Shaping a nanobody against a putative acetyltransferase

A proline sits in a helical stretch near the end of a putative acetyltransferase from Eubacteriales, and the nanobody studied here gathers several side chains around its ring.

The target, which may be one domain of the full protein: MEFRYEAERIYLTDDHGRMAAEITFHQRSDRAMSIDHTYVSPELQGRGVAADLVKAAADRFRARGLKAVPVCSYAVKWFAQHPEEQDLLKNPSV

The starting nanobody: QVQLVESGGGLVQAGGSLRLSCAASGFTLPILLMAWYRQAPGKEREWVAAIIISNGILKYADSVKGRFTISRDNAKNTVYLQMNSLKPEDTAVYYCYVFTNEGYWGQGTQVTVSA

Predicted structure:
Amino acid sequence: MEFRYEAERIYLTDDHGRMAAEITFHQRSDRAMSIDHTYVSPELQGRGVAADLVKAAADRFRARGLKAVPVCSYAVKWFAQHPEEQDLLKNPSV
Amino acid sequence: QVQLVESGGGLVQAGGSLRLSCAASGFTLPILLMAWYRQAPGKEREWVAAIIISNGILKYADSVKGRFTISRDNAKNTVYLQMNSLKPEDTAVYYCYVFTNEGYWGQGTQVTVSA
């Protein structure tokens, strides 16, 4: 299955056209993307799909010169486990 | 307020050793990652070593494996980087980094390795 890309999400569909996995994000005013939600259907769980979605989002943000703000708990966990990706995170604003 | 205070940098000859320290204080959320990064002049900041707090796993960039060791003093929220067999290409400003759900950077400490 290949990921499908939209302005504010990356997702997969099953053979019946139903959404099977997604990551959603929105652009902030400070050239950063807030990673808001991840979902993986029960049938796809345990296969690394959520991690693949976060990685795909991160790669897309890098290509566009955007930073990331992990809001959803899975994205926070993913970044906590990937020190090589921390340079993508938006520094806190004062 | 959050503070990260690095120390231990300096000038050393190639083949030598240095030990960097970073004292972390003022955090109100759980620390999830403690790490060291470095930045040479004109280059992007790059990751060097990390401790993943949830499982205690230590990770290293390929360029430093076998030469650098990251460790932590649990009682003091202090992270260390033992740097052995230093090379001129290790010359950089070394930054302490702590991740909760946001990333926090120290001020950096200069390490210079002369040929």

All structures and outcomes here are computed, so a better design is one with a better predicted interface, and no affinity has been measured. Residues are numbered sequentially along each chain, not by an antibody scheme.

That proline is the target's Pro83, touched by the binder's Leu33, Trp47, Ala50 and Lys59, while the binder's Tyr37 hydrogen-bonds to its backbone. The binder's CDR3 loop reaches from the target's helical Val76 to a loop running from Leu89 to Pro92. Each round mutates the best design so far, called the parent.

If Phe99 to Tyr is engineered into the binder's CDR3, the target is predicted to find it a far looser partner. Phe99 lies against the target's Val76, Phe79, Ala80, Gln86 and Leu89, whereas the tyrosine variant has no reliable docked structure. This mostly greasy patch probably lacks room or a partner for the added hydroxyl.

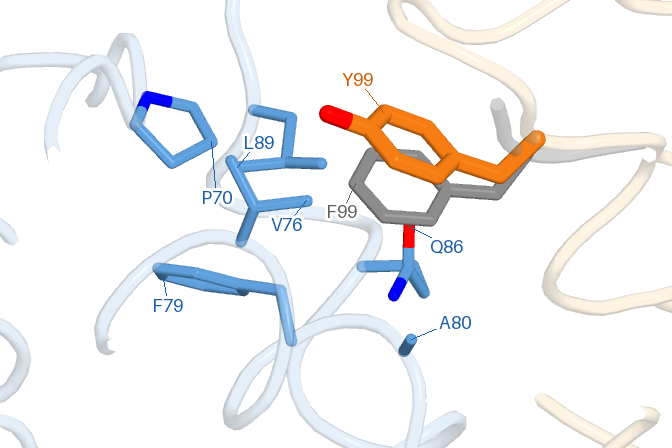
Phe99 to Tyr, overlaid on the parent's pose near Val76, Phe79 and Leu89, with the old side chain gray, the new one orange and target residues blue. In every panel, a dashed line is a polar contact in that particular model; the text follows the consensus of the predictions, so the two can differ.

With Leu33 to His in CDR1, the modelled binder holds the target less firmly. Histidine keeps leucine's contacts with the target's Pro83 and Gln86, and adds both packing against Ala80 and a hydrogen bond to its backbone. The extra contacts do not explain the loss, though a flat, polar ring may fit less comfortably than leucine.

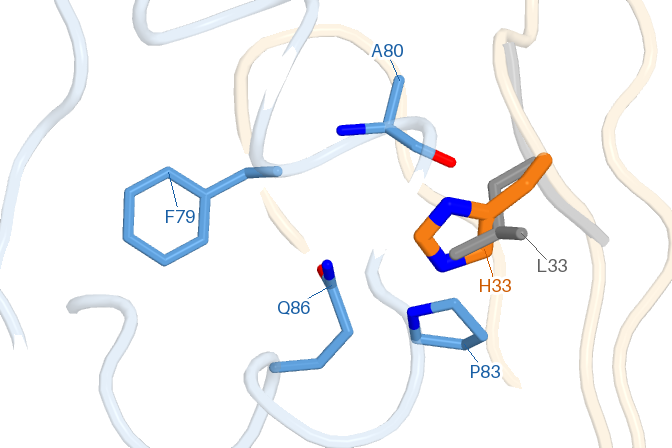
Leu33 to His beside the target's Ala80, Pro83 and Gln86.

Next comes Ala50 to Phe in CDR2, and its computed binding is far weaker than the parent's. Alanine's methyl group rests on the target's Pro83, and with phenylalanine the complex cannot be placed with confidence. With other binder residues already around the proline, a large ring likely has nowhere to go.

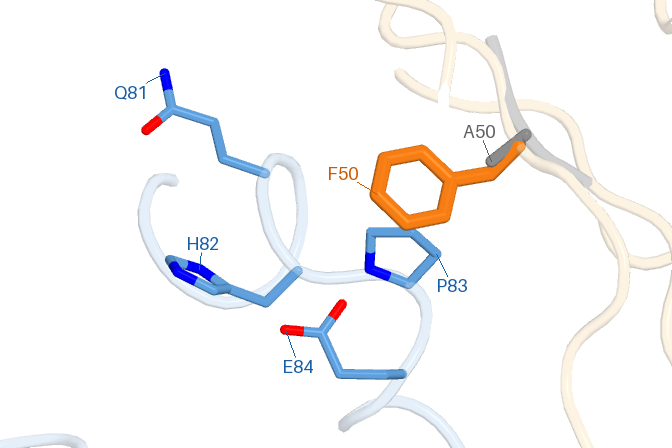
Ala50 to Phe, overlaid on the parent's pose near the target's His82, Pro83 and Glu84.

In the Leu33 to Phe variant, the binder's predicted hold is weaker. Phenylalanine touches the target's Pro83 and Gln86, as leucine does, and reaches Ala80 too. Since this ring is nonpolar, polarity alone seems unlikely to explain the histidine result, and shape may matter as well.

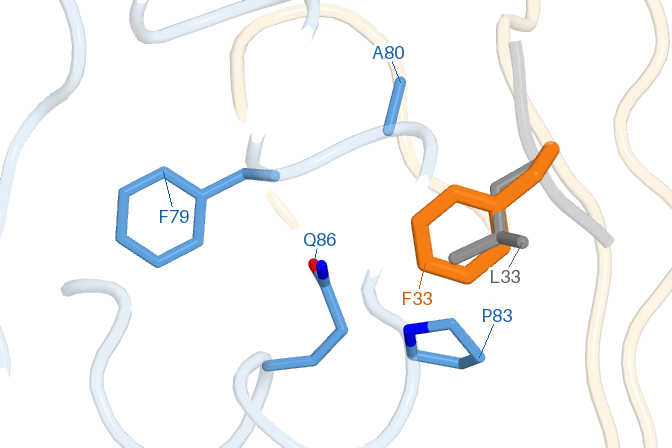
Leu33 to Phe with the target's Ala80, Pro83 and Gln86.

Should Leu33 to Ser be adopted, the target is expected to be held more weakly. Serine trades packing on the target's Pro83 and Gln86 for a hydrogen bond to Gln86, and the binder's Tyr97 loses its own bond to that glutamine. The binder's Tyr37 gains contact with Asp87 and its Lys59 forms a salt bridge with Glu84, but these apparently cannot replace leucine's snug nonpolar fit.

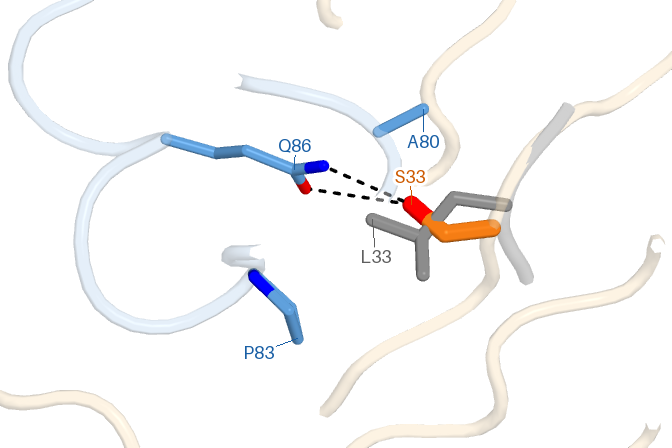
Leu33 to Ser near the target's Pro83 and Gln86.

Two CDR3 mutations, Asn101 to Asp and Gly103 to Pro, arrive together, and predicted affinity falls sharply. In the parent, Asn101 leans on the target's Val76 and Gly103 grazes Pro92, but the variant finds no convincing placement. A charge beside valine could be costly and proline restricts the backbone, yet this round cannot separate the two effects.

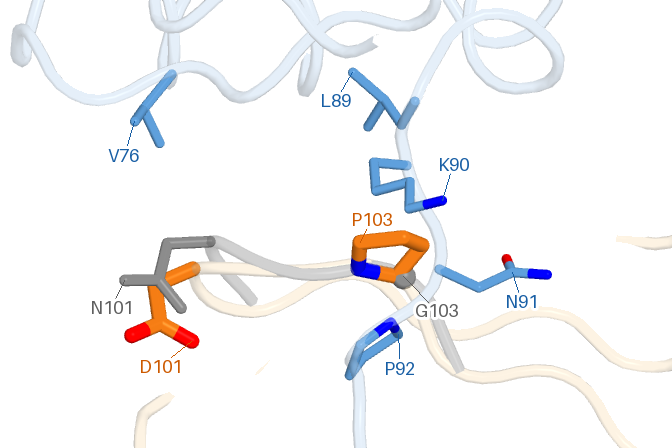
Asn101 to Asp and Gly103 to Pro, overlaid on the parent's pose near the target's Val76 and Leu89 to Pro92.

If Tyr104 to Phe is built into CDR3, the target is predicted to find the binder an essentially unchanged partner. The ring moves from the target's Pro92 to Val94, exchanging one nonpolar neighbour for another. The hydroxyl seems to contribute little, and the parent keeps its tyrosine.

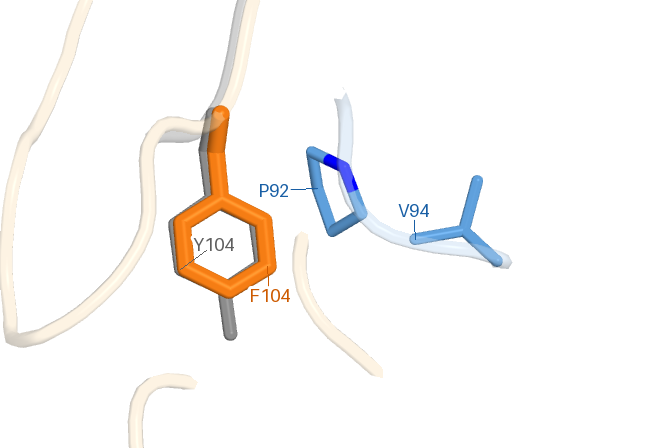
Tyr104 to Phe with the target's Pro92 and Val94.

With Gly103 to Gln, the binder grips less firmly in the model. Glycine only brushes the target's Pro92, and glutamine finds no lasting contact. The binder also shifts, so that its Tyr37 loses the bond to Pro83 and its Phe99 leaves Phe79 and Leu89. A long polar side chain here appears to disturb the interface while offering nothing in return.

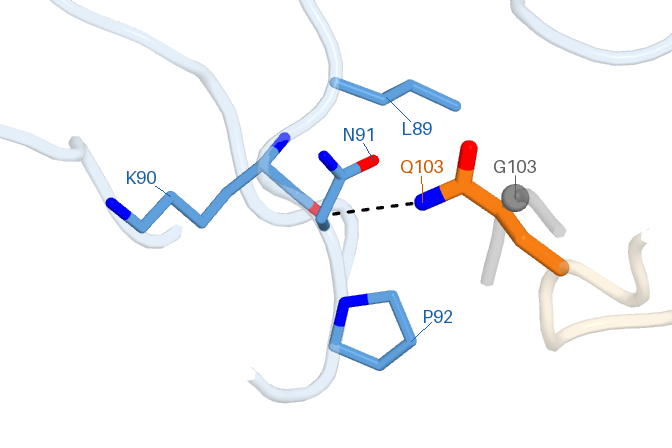
Gly103 to Gln beside the target's Leu89, Lys90, Asn91 and Pro92.

For Phe99 to Asp, computed binding is much weaker than the parent's. The ring that spans the target's Val76, Phe79 and Leu89 is gone, and no dependable complex emerges. A short, charged side chain would leave this patch unfilled and be costly to bury.

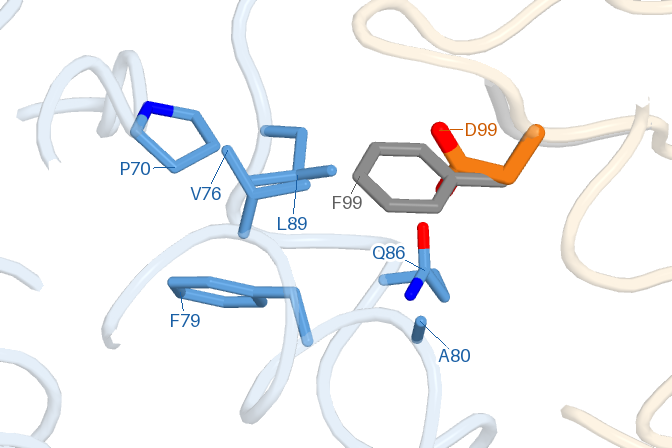
Phe99 to Asp, overlaid on the parent's pose among the target's Val76, Phe79, Ala80 and Leu89.

In the Asn101 to Gly variant, the predicted hold is stronger. Asparagine presses on the target's Val76, while glycine only skims Val76 and Pro70. Removing a polar group from beside the valine, or letting CDR3 bend more freely, may be what helps. This variant becomes the parent.

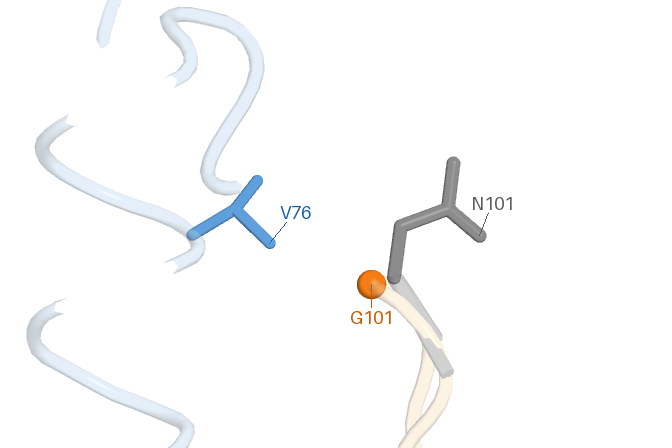
Asn101 to Gly next to the target's Val76.

Should Tyr97 to Leu be adopted in CDR3, the target is expected to be held more tightly. Leucine gives up tyrosine's hydrogen bond to the target's Gln86 but still packs against it. Meanwhile the binder's framework Tyr37 gains hydrogen bonds to the backbone of Glu84, Gln86 and Asp87, so the smaller nonpolar residue may let that stretch settle closer. Leu97 is carried forward.

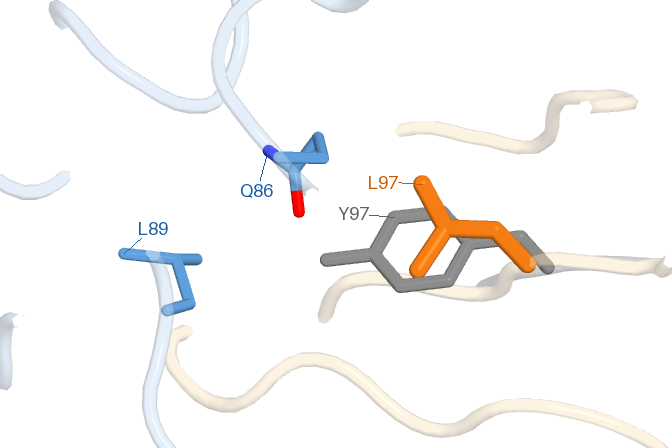
Tyr97 to Leu near the target's Gln86 and Leu89.

The binder is then modified through Leu32 to Pro in CDR1 and Glu102 to Ser in CDR3, and its predicted affinity falls a long way. The new residues still touch the target's Ala80 and Pro92 respectively, but the binder changes position and its Phe99 loses a contact with Pro70 that the parent has. Proline might distort CDR1, though neither mutation is tested alone.

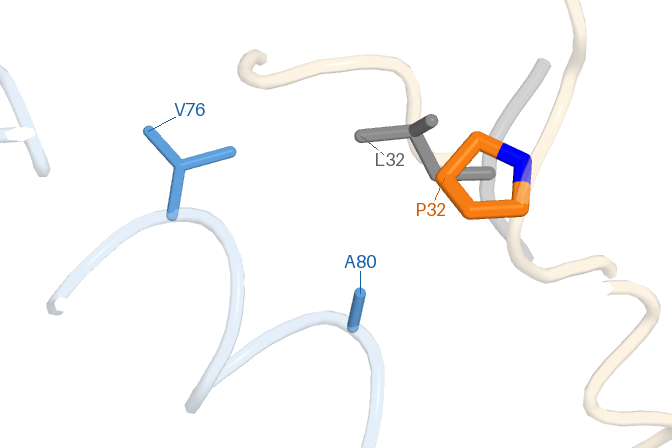
Leu32 to Pro with the target's Val76 and Ala80.

If Leu29 to Asn in CDR1 and Gly103 to Pro are engineered in together, the target is predicted to find a tighter partner. Position 29 has no steady contact before or after. Where glycine merely grazes the target's loop, Pro103 packs against Leu89 and Lys90, and the binder's Leu33 now reaches Ala80. The proline is the more visible change, but the gain belongs to the pair, and both enter the parent.

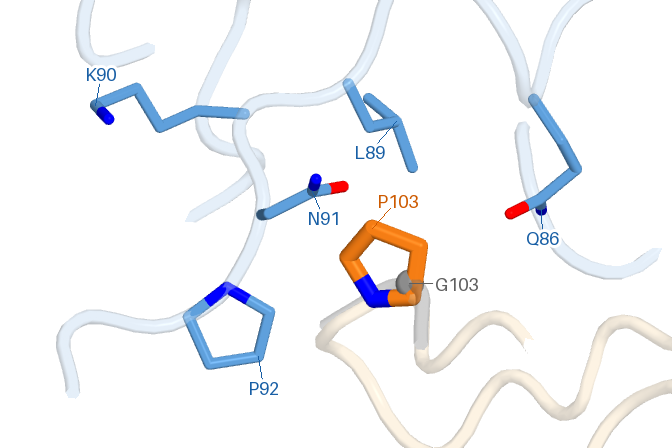
Gly103 to Pro against the target's Leu89, Lys90, Asn91 and Pro92.

With Phe99 to Ile, the modelled binder holds the target far less firmly. The parent's ring covers the target's Pro70, Val76, Phe79, Ala80, Gln86 and Leu89, while the isoleucine variant yields no trustworthy arrangement. Taken with tyrosine and aspartate, this suggests the patch needs a broad, flat and wholly nonpolar side chain.

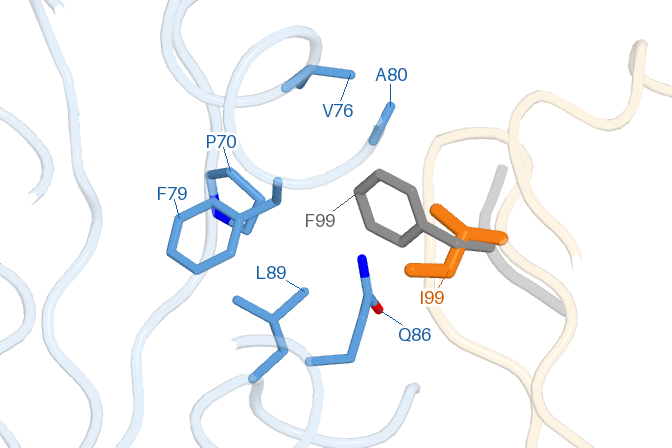
Phe99 to Ile, overlaid on the parent's pose among the target's Pro70, Val76, Phe79 and Leu89.

Pro103 to Gly is assessed next, with Asn29 left in place, and its computed binding is weaker than the parent's. Packing on the target's Leu89 and Lys90 gives way to a faint touch on Asn91 and Pro92, and the binder's Tyr37 loses its bonds to Glu84, Gln86 and Asp87. This isolates a benefit from proline, perhaps through both packing and a stiffer loop. Its earlier poor showing may therefore reflect the accompanying Asp101 or the different parent.

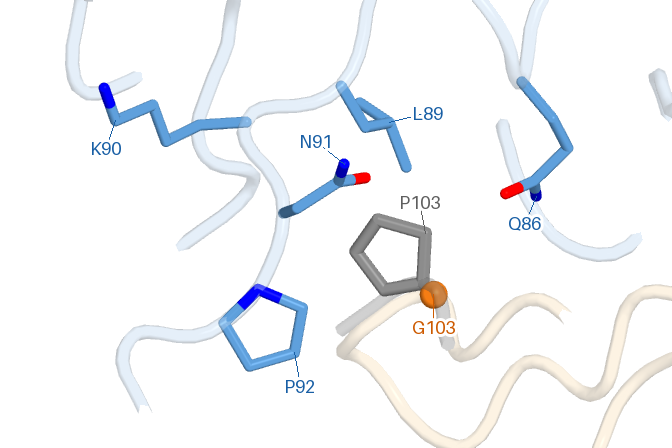
Pro103 to Gly beside the target's Leu89, Lys90, Asn91 and Pro92.

In the variant combining Leu33 to Phe and Leu97 to Gln, the predicted hold is far weaker. Phe33 touches the same target residues as leucine, and Gln97 replaces packing on Gln86 with a hydrogen bond. The binder's Tyr37 again loses its bonds to Glu84, Gln86 and Asp87. Phe33 was unfavorable alone in an earlier parent, so the glutamine's share of the loss is uncertain.

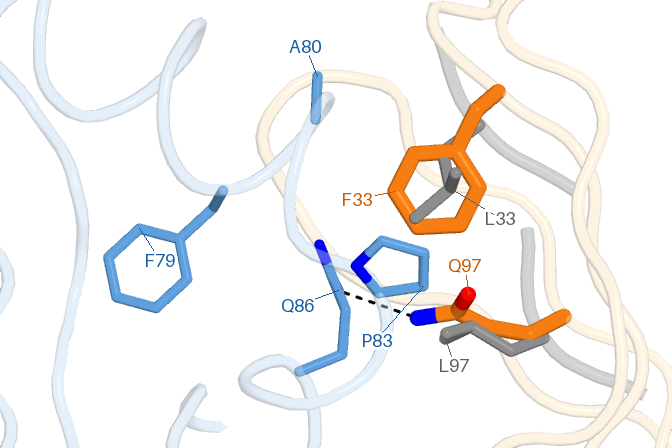
Leu33 to Phe and Leu97 to Gln near the target's Ala80, Pro83 and Gln86.

The best design overall carries Leu29 to Asn, Tyr97 to Leu, Asn101 to Gly and Gly103 to Pro. Its interface is modelled with confidence and is predicted to be far better than the starting one.

Its sequence: QVQLVESGGGLVQAGGSLRLSCAASGFTNPILLMAWYRQAPGKEREWVAAIIISNGILKYADSVKGRFTISRDNAKNTVYLQMNSLKPEDTAVYYCLVFTGEPYWGQGTQVTVSA

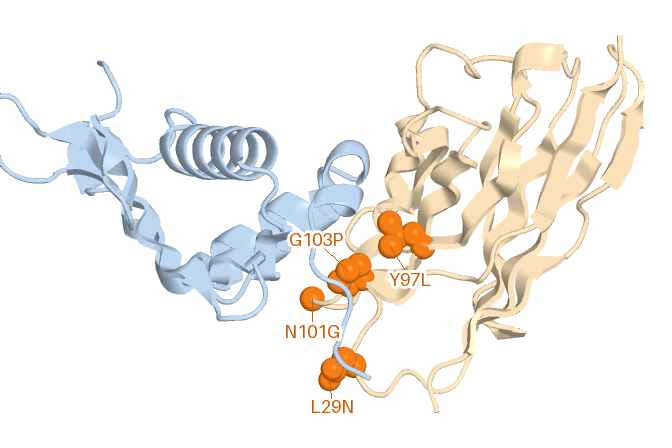
The final complex, with the target pale blue, the binder pale orange and side chains that differ from the start as orange spheres.

For this target, the predictions favor a closely fitted, largely nonpolar surface. The binder's position 99 wants phenylalanine on the patch formed by the target's Pro70, Val76, Phe79, Ala80 and Leu89. Around the target's Pro83, leucine is preferred at binder position 33 and a small alanine at 50. Leucine at 97 suits the target's Gln86 and accompanies a fuller set of backbone hydrogen bonds from the binder's Tyr37. In CDR3, glycine is favored at 101 and proline at 103, against the target's Leu89 and Lys90, while 104 accepts tyrosine or phenylalanine.

The predictions argue against rings at 33 or 50, a hydroxyl, charge or branched aliphatic chain at 99, and glutamine at 103. They also caution against trading good packing for a new hydrogen bond, since every variant that adds one from a mutated side chain is computed to bind less well.